Q: What surface does the binder cover on this target, a transposase? The binder is a 91-residue minibinder.

Target sequence: MATDRDAERDAITAAMQRLLDGCPTRSTGALTTLQLAAEAGVKRWVLTHKHVDLKEEFTRRKSEANGIPPAFQHLHARAVDAEAAAQALREDNDRLRERVSVYAQVIHELRTELDRRTDNSTQRSPVRSLPASVT

Starting binder: SPMIDYIVDFLLDLIYALMEEAGASPEEVDELLPDDPEIAAAAEELEEAYMNGDEEEMKRLFKKYFPDLSDKQVEKATRKFKEFMKELMAQ

Backbone model:
């Protein structure tokens, strides 16, 4: 005979599976006791004081999912993506800075040659460019 | 923040533990807790206070959001929260 206790335990078990599958319907999807309670539609203390065995099962199944809760999995993935993007941007910035330096050198040499041909004079040519002064 | 759910879960365990040590039932603690948005706000402010190294702000926040805690319980809560955040940041 199904009881309110049995229905409550079934709701918690189903919610646990949804959270572990990454398919939340009523919660943030974080693998925390509060979000399991929200997903199951029960008070948090029901998990910590009434159905402690189901809370312990949730903890065990989180550990089996490679030890990283979904909330931290999303944070970890975002941190990894952000670090990779930052590194790629730094590399692109370095490449662009080198390209600008090369262009500055070429522009300097062309201007010096134009001045020499136009003035027919000995124009001292700066042999190095200043770093780009972008204002 | 992505850590907020984890901090909220710890805060709730902590508050239940402290008030149950003082003799409250879990139902009584549940009645005294702020609503979920307020607990999330507490977690955000406590995280910021920890990052600033501001222990007095942490104590103020515990009293603000959990006014039924005694001064002794606030001291214990602050110490436990710092320990938790240290472990959380180390992962």

A: Its first two helices cover a mostly helical patch, where the target offers polar Thr32 and Thr33, hydrophobic Leu34, positively charged Lys43 and Arg44, and the rings of Trp45 and His49. All structures and effects on binding here are computed predictions, not measurements.

Q: What does D9S do in the binder's first helix?

A: Predicted affinity falls sharply. Binder Asp9 lies against target Thr32 and Thr33, hydrogen-bonds to the backbone of Thr33 and Leu34, and forms a salt bridge with Arg44. Serine, shorter and uncharged, probably cannot sustain that network, and the mutant has no reliable placement.

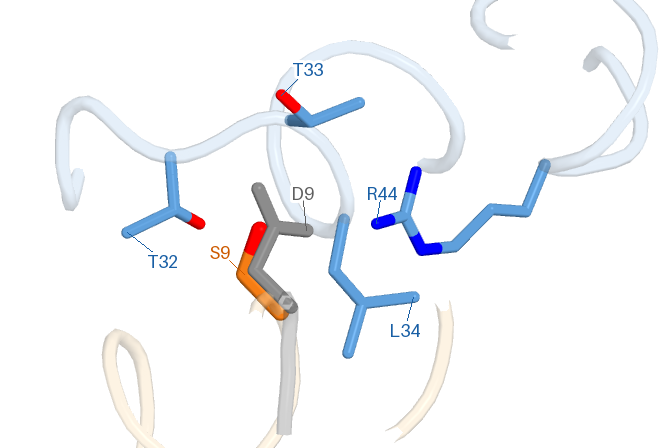
D9S beside target Thr32, Thr33, Leu34 and Arg44, with the old side chain gray, the new one orange and target residues blue. Dashes in these pictures mark polar contacts in a single prediction; the text follows the consensus of the predictions, so the two can differ.

Q: And D5N, one helical turn earlier?

A: Predicted affinity is about level, so the start remains the running best. Binder Asp5 hydrogen-bonds to target Thr28 and touches Ala30, whereas asparagine meets target Thr32 in a different pose. The charge here seems dispensable.

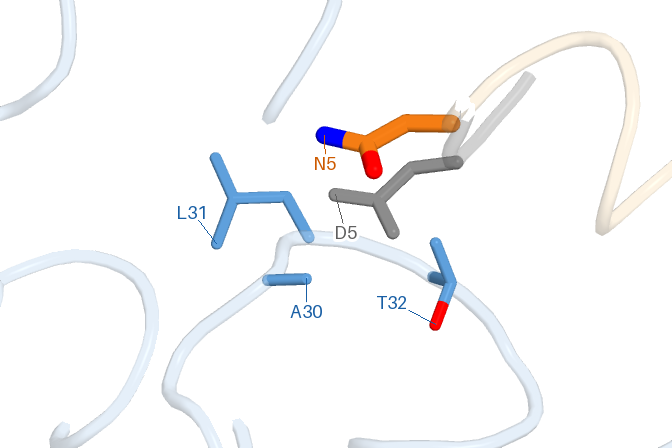
D5N with target Ala30, Leu31 and Thr32.

Q: How does L12Q fare, also in the first helix?

A: It lowers predicted affinity. Binder Leu12 rests against target Leu34 and Arg44, and with glutamine the docking becomes uncertain. A polar amide may be a poor partner for the target's leucine.

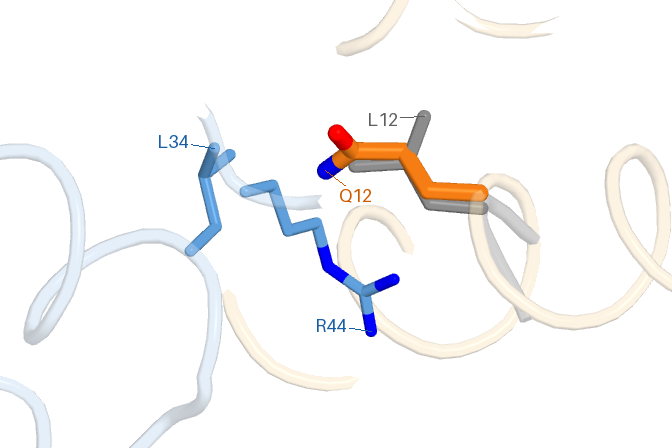
L12Q with target Leu34 and Arg44.

Q: What about L12M?

A: Predicted affinity falls here too, and no dependable pose emerges. Methionine is hydrophobic but flexible, so leucine's branched shape may matter for the fit against target Leu34 and Arg44.

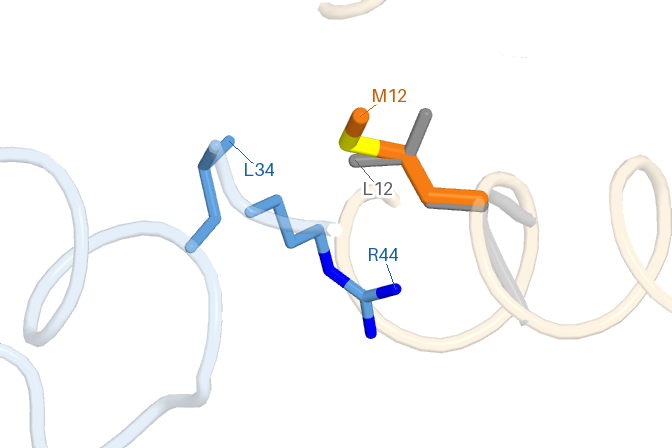
L12M beside target Leu34 and Arg44.

Q: What happens with D13T in the first helix and D30F in the second?

A: There is a large fall in predicted affinity. Binder Asp13 pairs with target Arg44, while binder Asp30 pairs with target Lys43 and touches Trp45. Neither new residue can form a salt bridge, a plausible reason the mutant finds no clear pose, though the two effects cannot be separated.

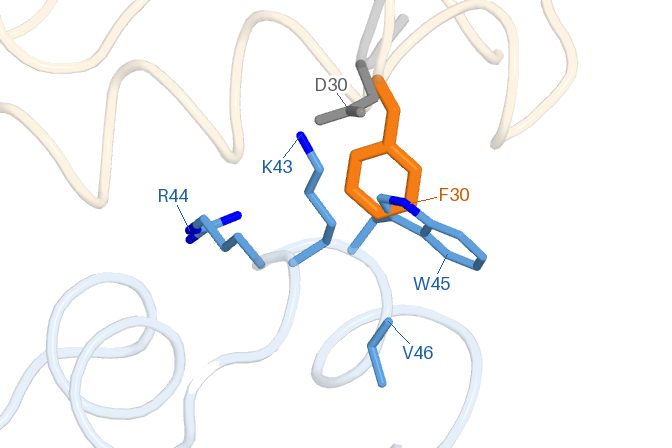
D30F with target Lys43, Arg44, Trp45 and Val46.

Q: And M3I combined with D9S?

A: Predicted affinity drops steeply, and the placement is unreliable. Binder Met3, early in the first helix, has no consistent target contact. D9S does similar damage alone, so it is probably enough to explain this.

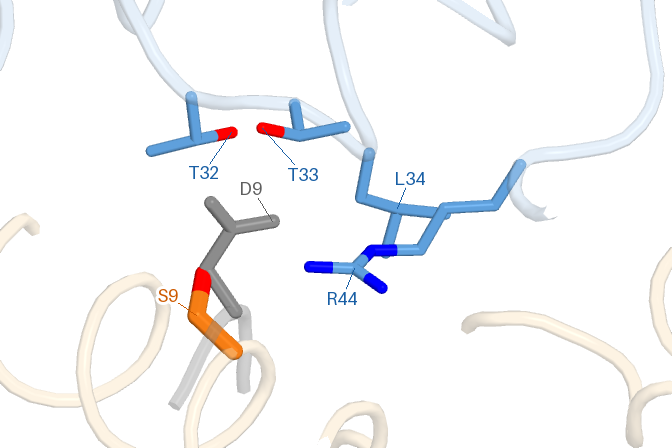
D9S with target Thr32, Thr33, Leu34 and Arg44.

Q: What does D30K do?

A: It brings a large fall in predicted affinity. The binder acid that pairs with target Lys43 beside Trp45 becomes a positive charge. Repulsion is a likely cause, though there is no trustworthy pose to confirm it.

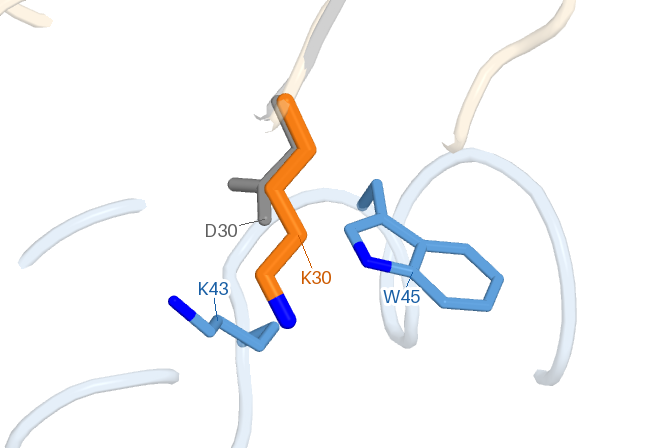
D30K beside target Lys43 and Trp45.

Q: How about D13E?

A: Predicted affinity falls, and the docking is unresolved. Glutamate keeps the charge that binder Asp13 offers target Arg44 but adds a carbon, suggesting that this salt bridge also depends on reach.

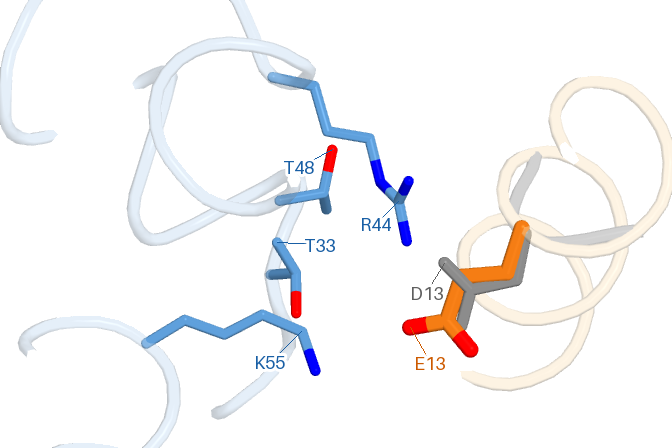
D13E with target Thr33, Arg44, Thr48 and Lys55.

Q: And D9P?

A: Predicted affinity falls a long way, with no settled pose. Proline lacks the carboxylate that engages target Arg44 and the backbone of Thr33 and Leu34, and it may also distort the binder's first helix.

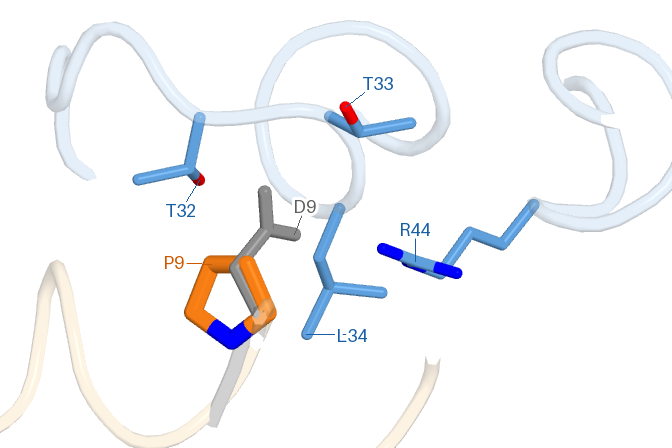
D9P with target Thr32, Thr33, Leu34 and Arg44.

Q: What comes of pairing L12Q with E20M, farther along that helix?

A: This mutant has lower predicted affinity and cannot be placed with confidence. Binder Glu20 touches and hydrogen-bonds to target His49, a bond methionine is ill suited to make. But L12Q alone also causes a fall, so the effect of E20M is unclear.

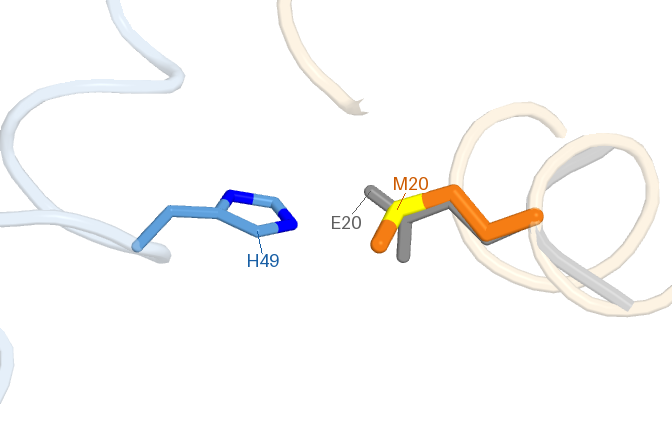
E20M beside target His49.

Q: What about E27F in the second helix?

A: Predicted affinity goes down. Binder Glu27 lies against target Trp45, and phenylalanine does too, in a shifted pose. Aromatic rings often pack well together, and the contacts do not explain the loss.

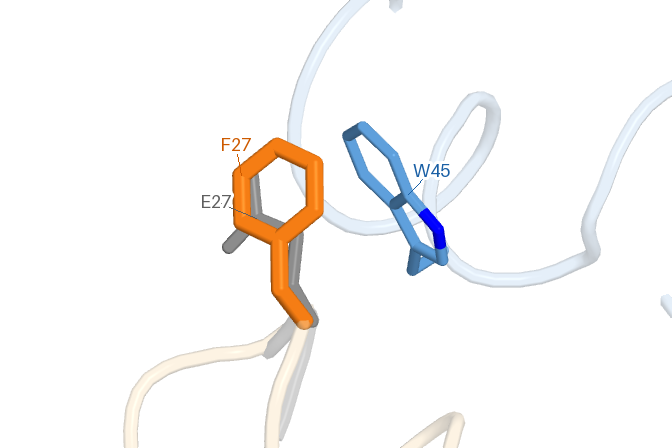
E27F beside target Trp45.

Q: How do L12D and D13E fare together?

A: Predicted affinity is essentially unchanged, and the start is still the running best. The binder docks differently: its Asp12 forms a salt bridge with target Arg44 but lacks leucine's contact with Leu34. Binder Glu13 now pairs with target Lys55 and hydrogen-bonds to His76. These polar contacts may offset the lost packing.

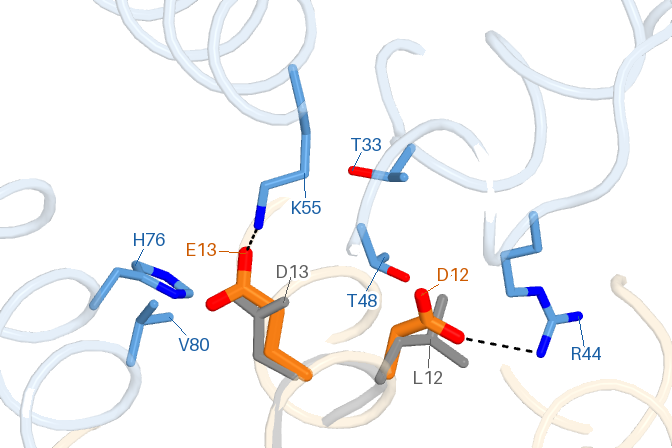
L12D and D13E with target residues including Arg44, Lys55 and His76.

Q: What does D36N do in the third helix?

A: Predicted affinity rises, making this mutant the running best. Binder Asp36 only grazes target Leu34, while asparagine settles against it as the pose shifts. A neutral amide is probably easier than a charged group to bury beside leucine.

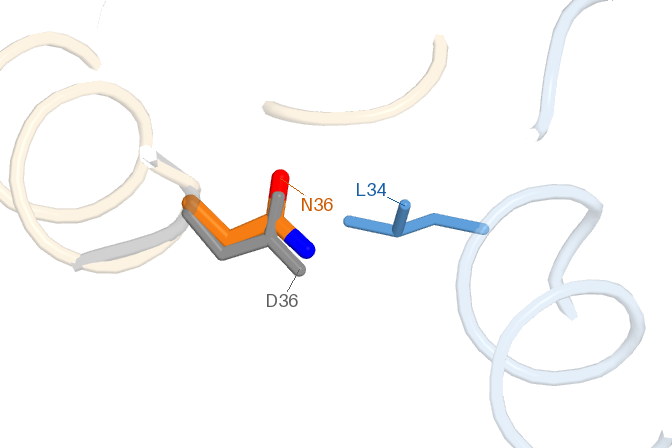
D36N beside target Leu34.

Q: With D36N carried forward, what about D9M plus A90F?

A: Predicted affinity falls heavily, leaving no convincing pose. Binder Ala90, in a loop near the chain's end, has no regular target partner. Methionine cannot reproduce binder Asp9's polar bonds to target Thr33, Leu34 and Arg44, making D9M the likelier cause, though it is not isolated.

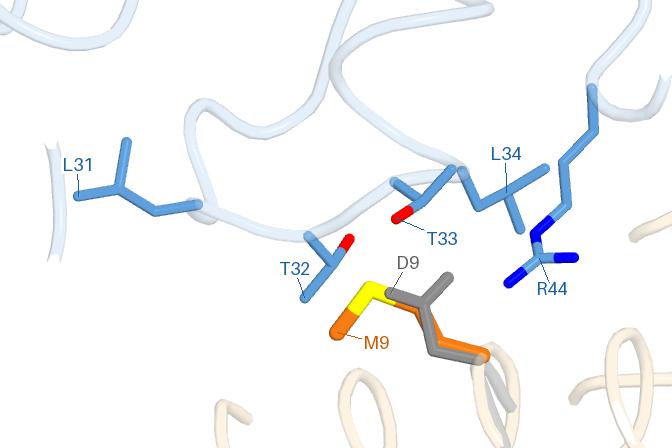
D9M with target Leu31, Thr32, Thr33, Leu34 and Arg44.

Q: And D9Y?

A: Predicted affinity falls far below that of the running best, and the placement is uncertain. Tyrosine is bulky and uncharged where aspartate bonds to target Thr33 and Leu34. Small and large replacements alike fare badly, which points to a need for the carboxylate.

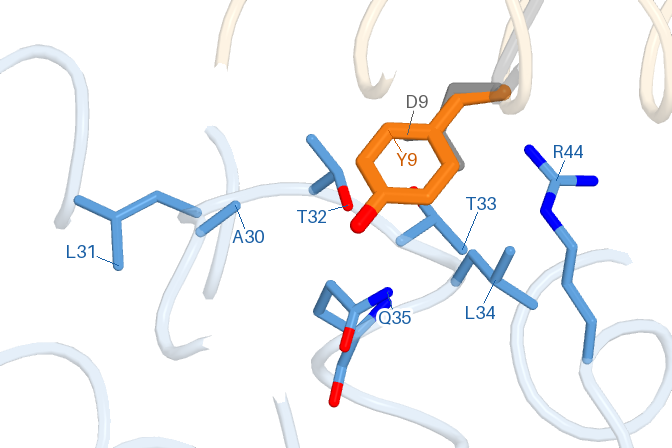
D9Y with target residues including Thr32, Thr33, Leu34 and Arg44.

Q: What happens with E47K in the third helix?

A: It raises predicted affinity and joins D36N in the running best. Neither side chain touches the target consistently at this stage, so the effect may be indirect. The pose shifts: binder Ser1 gains a hydrogen bond to target Asp81, binder Pro2 meets target Ala77 and Val80, and binder Asp9 loses its packing against target Thr32.

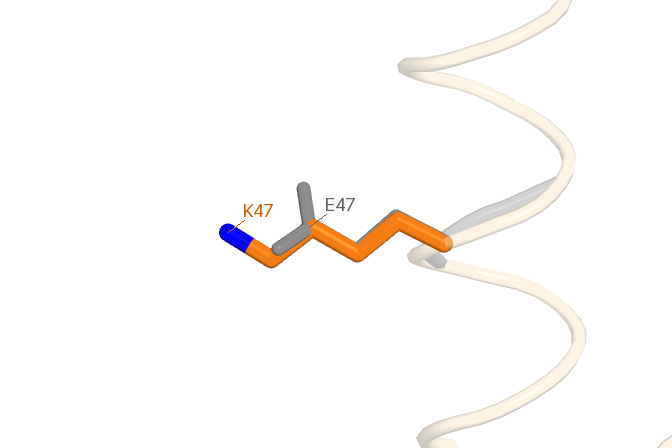
E47K, with no target residue near enough to be drawn.

Q: What about D5N together with P37E, in the third helix?

A: Predicted affinity rises, and both replacements are kept. Binder position 5 touches target Thr32 before and after, while position 37 has no lasting contact either way. Elsewhere, binder Met3 and Tyr6 gain contact with target Ala77, and binder Val8 with target Thr32. Binder Asp9 loses its bonds to target Arg44 and the Leu34 backbone. D5N alone is neutral in the starting design, but that background differs, so neither replacement can take the credit.

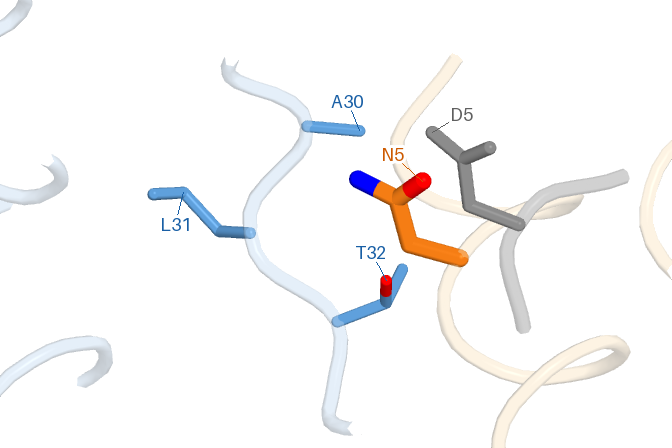
D5N beside target Ala30, Leu31 and Thr32.

Q: Which design is best overall?

A: The one carrying D5N, D36N, P37E and E47K. Its predicted affinity is far above the start's, and its interface is modelled with confidence.

Final binder: SPMINYIVDFLLDLIYALMEEAGASPEEVDELLPDNEEIAAAAEELKEAYMNGDEEEMKRLFKKYFPDLSDKQVEKATRKFKEFMKELMAQ

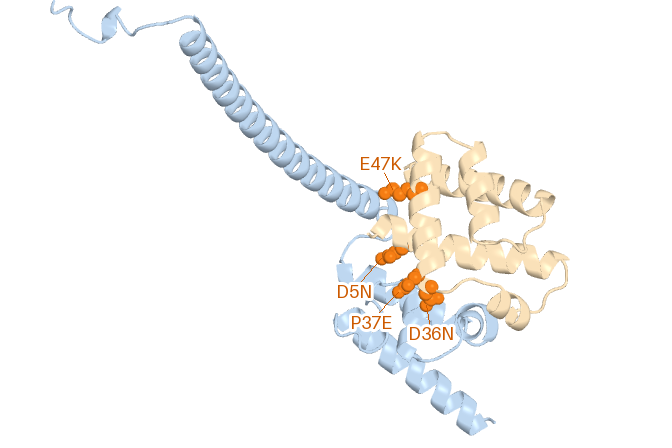
The whole final complex, with the target pale blue, the binder pale orange and side chains that differ from the start as orange spheres.

Q: So what does this target want from a binder?

A: The predictions favor aspartates at binder positions 9, 13 and 30, facing the target's positive charges. Their partners move with the pose, ending as target Lys62, Lys55 and Arg44 respectively, while binder Asp9 keeps its hydrogen bonding to target Thr33. They also favor leucine at binder position 12 and neutral asparagine at 36 against target Leu34, and lysine at 47, which pairs with target Asp81 in the final model.

Binder Tyr16, Glu20, Pro26 and Glu27 cover target Trp45 and His49, and the binder's first few residues reach the target helix around Ala77, though most of these positions are untested. The predictions argue against removing the acid at binder position 9, reversing the charge at 30, lengthening 13 on its own, or placing glutamine or methionine at 12 or phenylalanine at 27.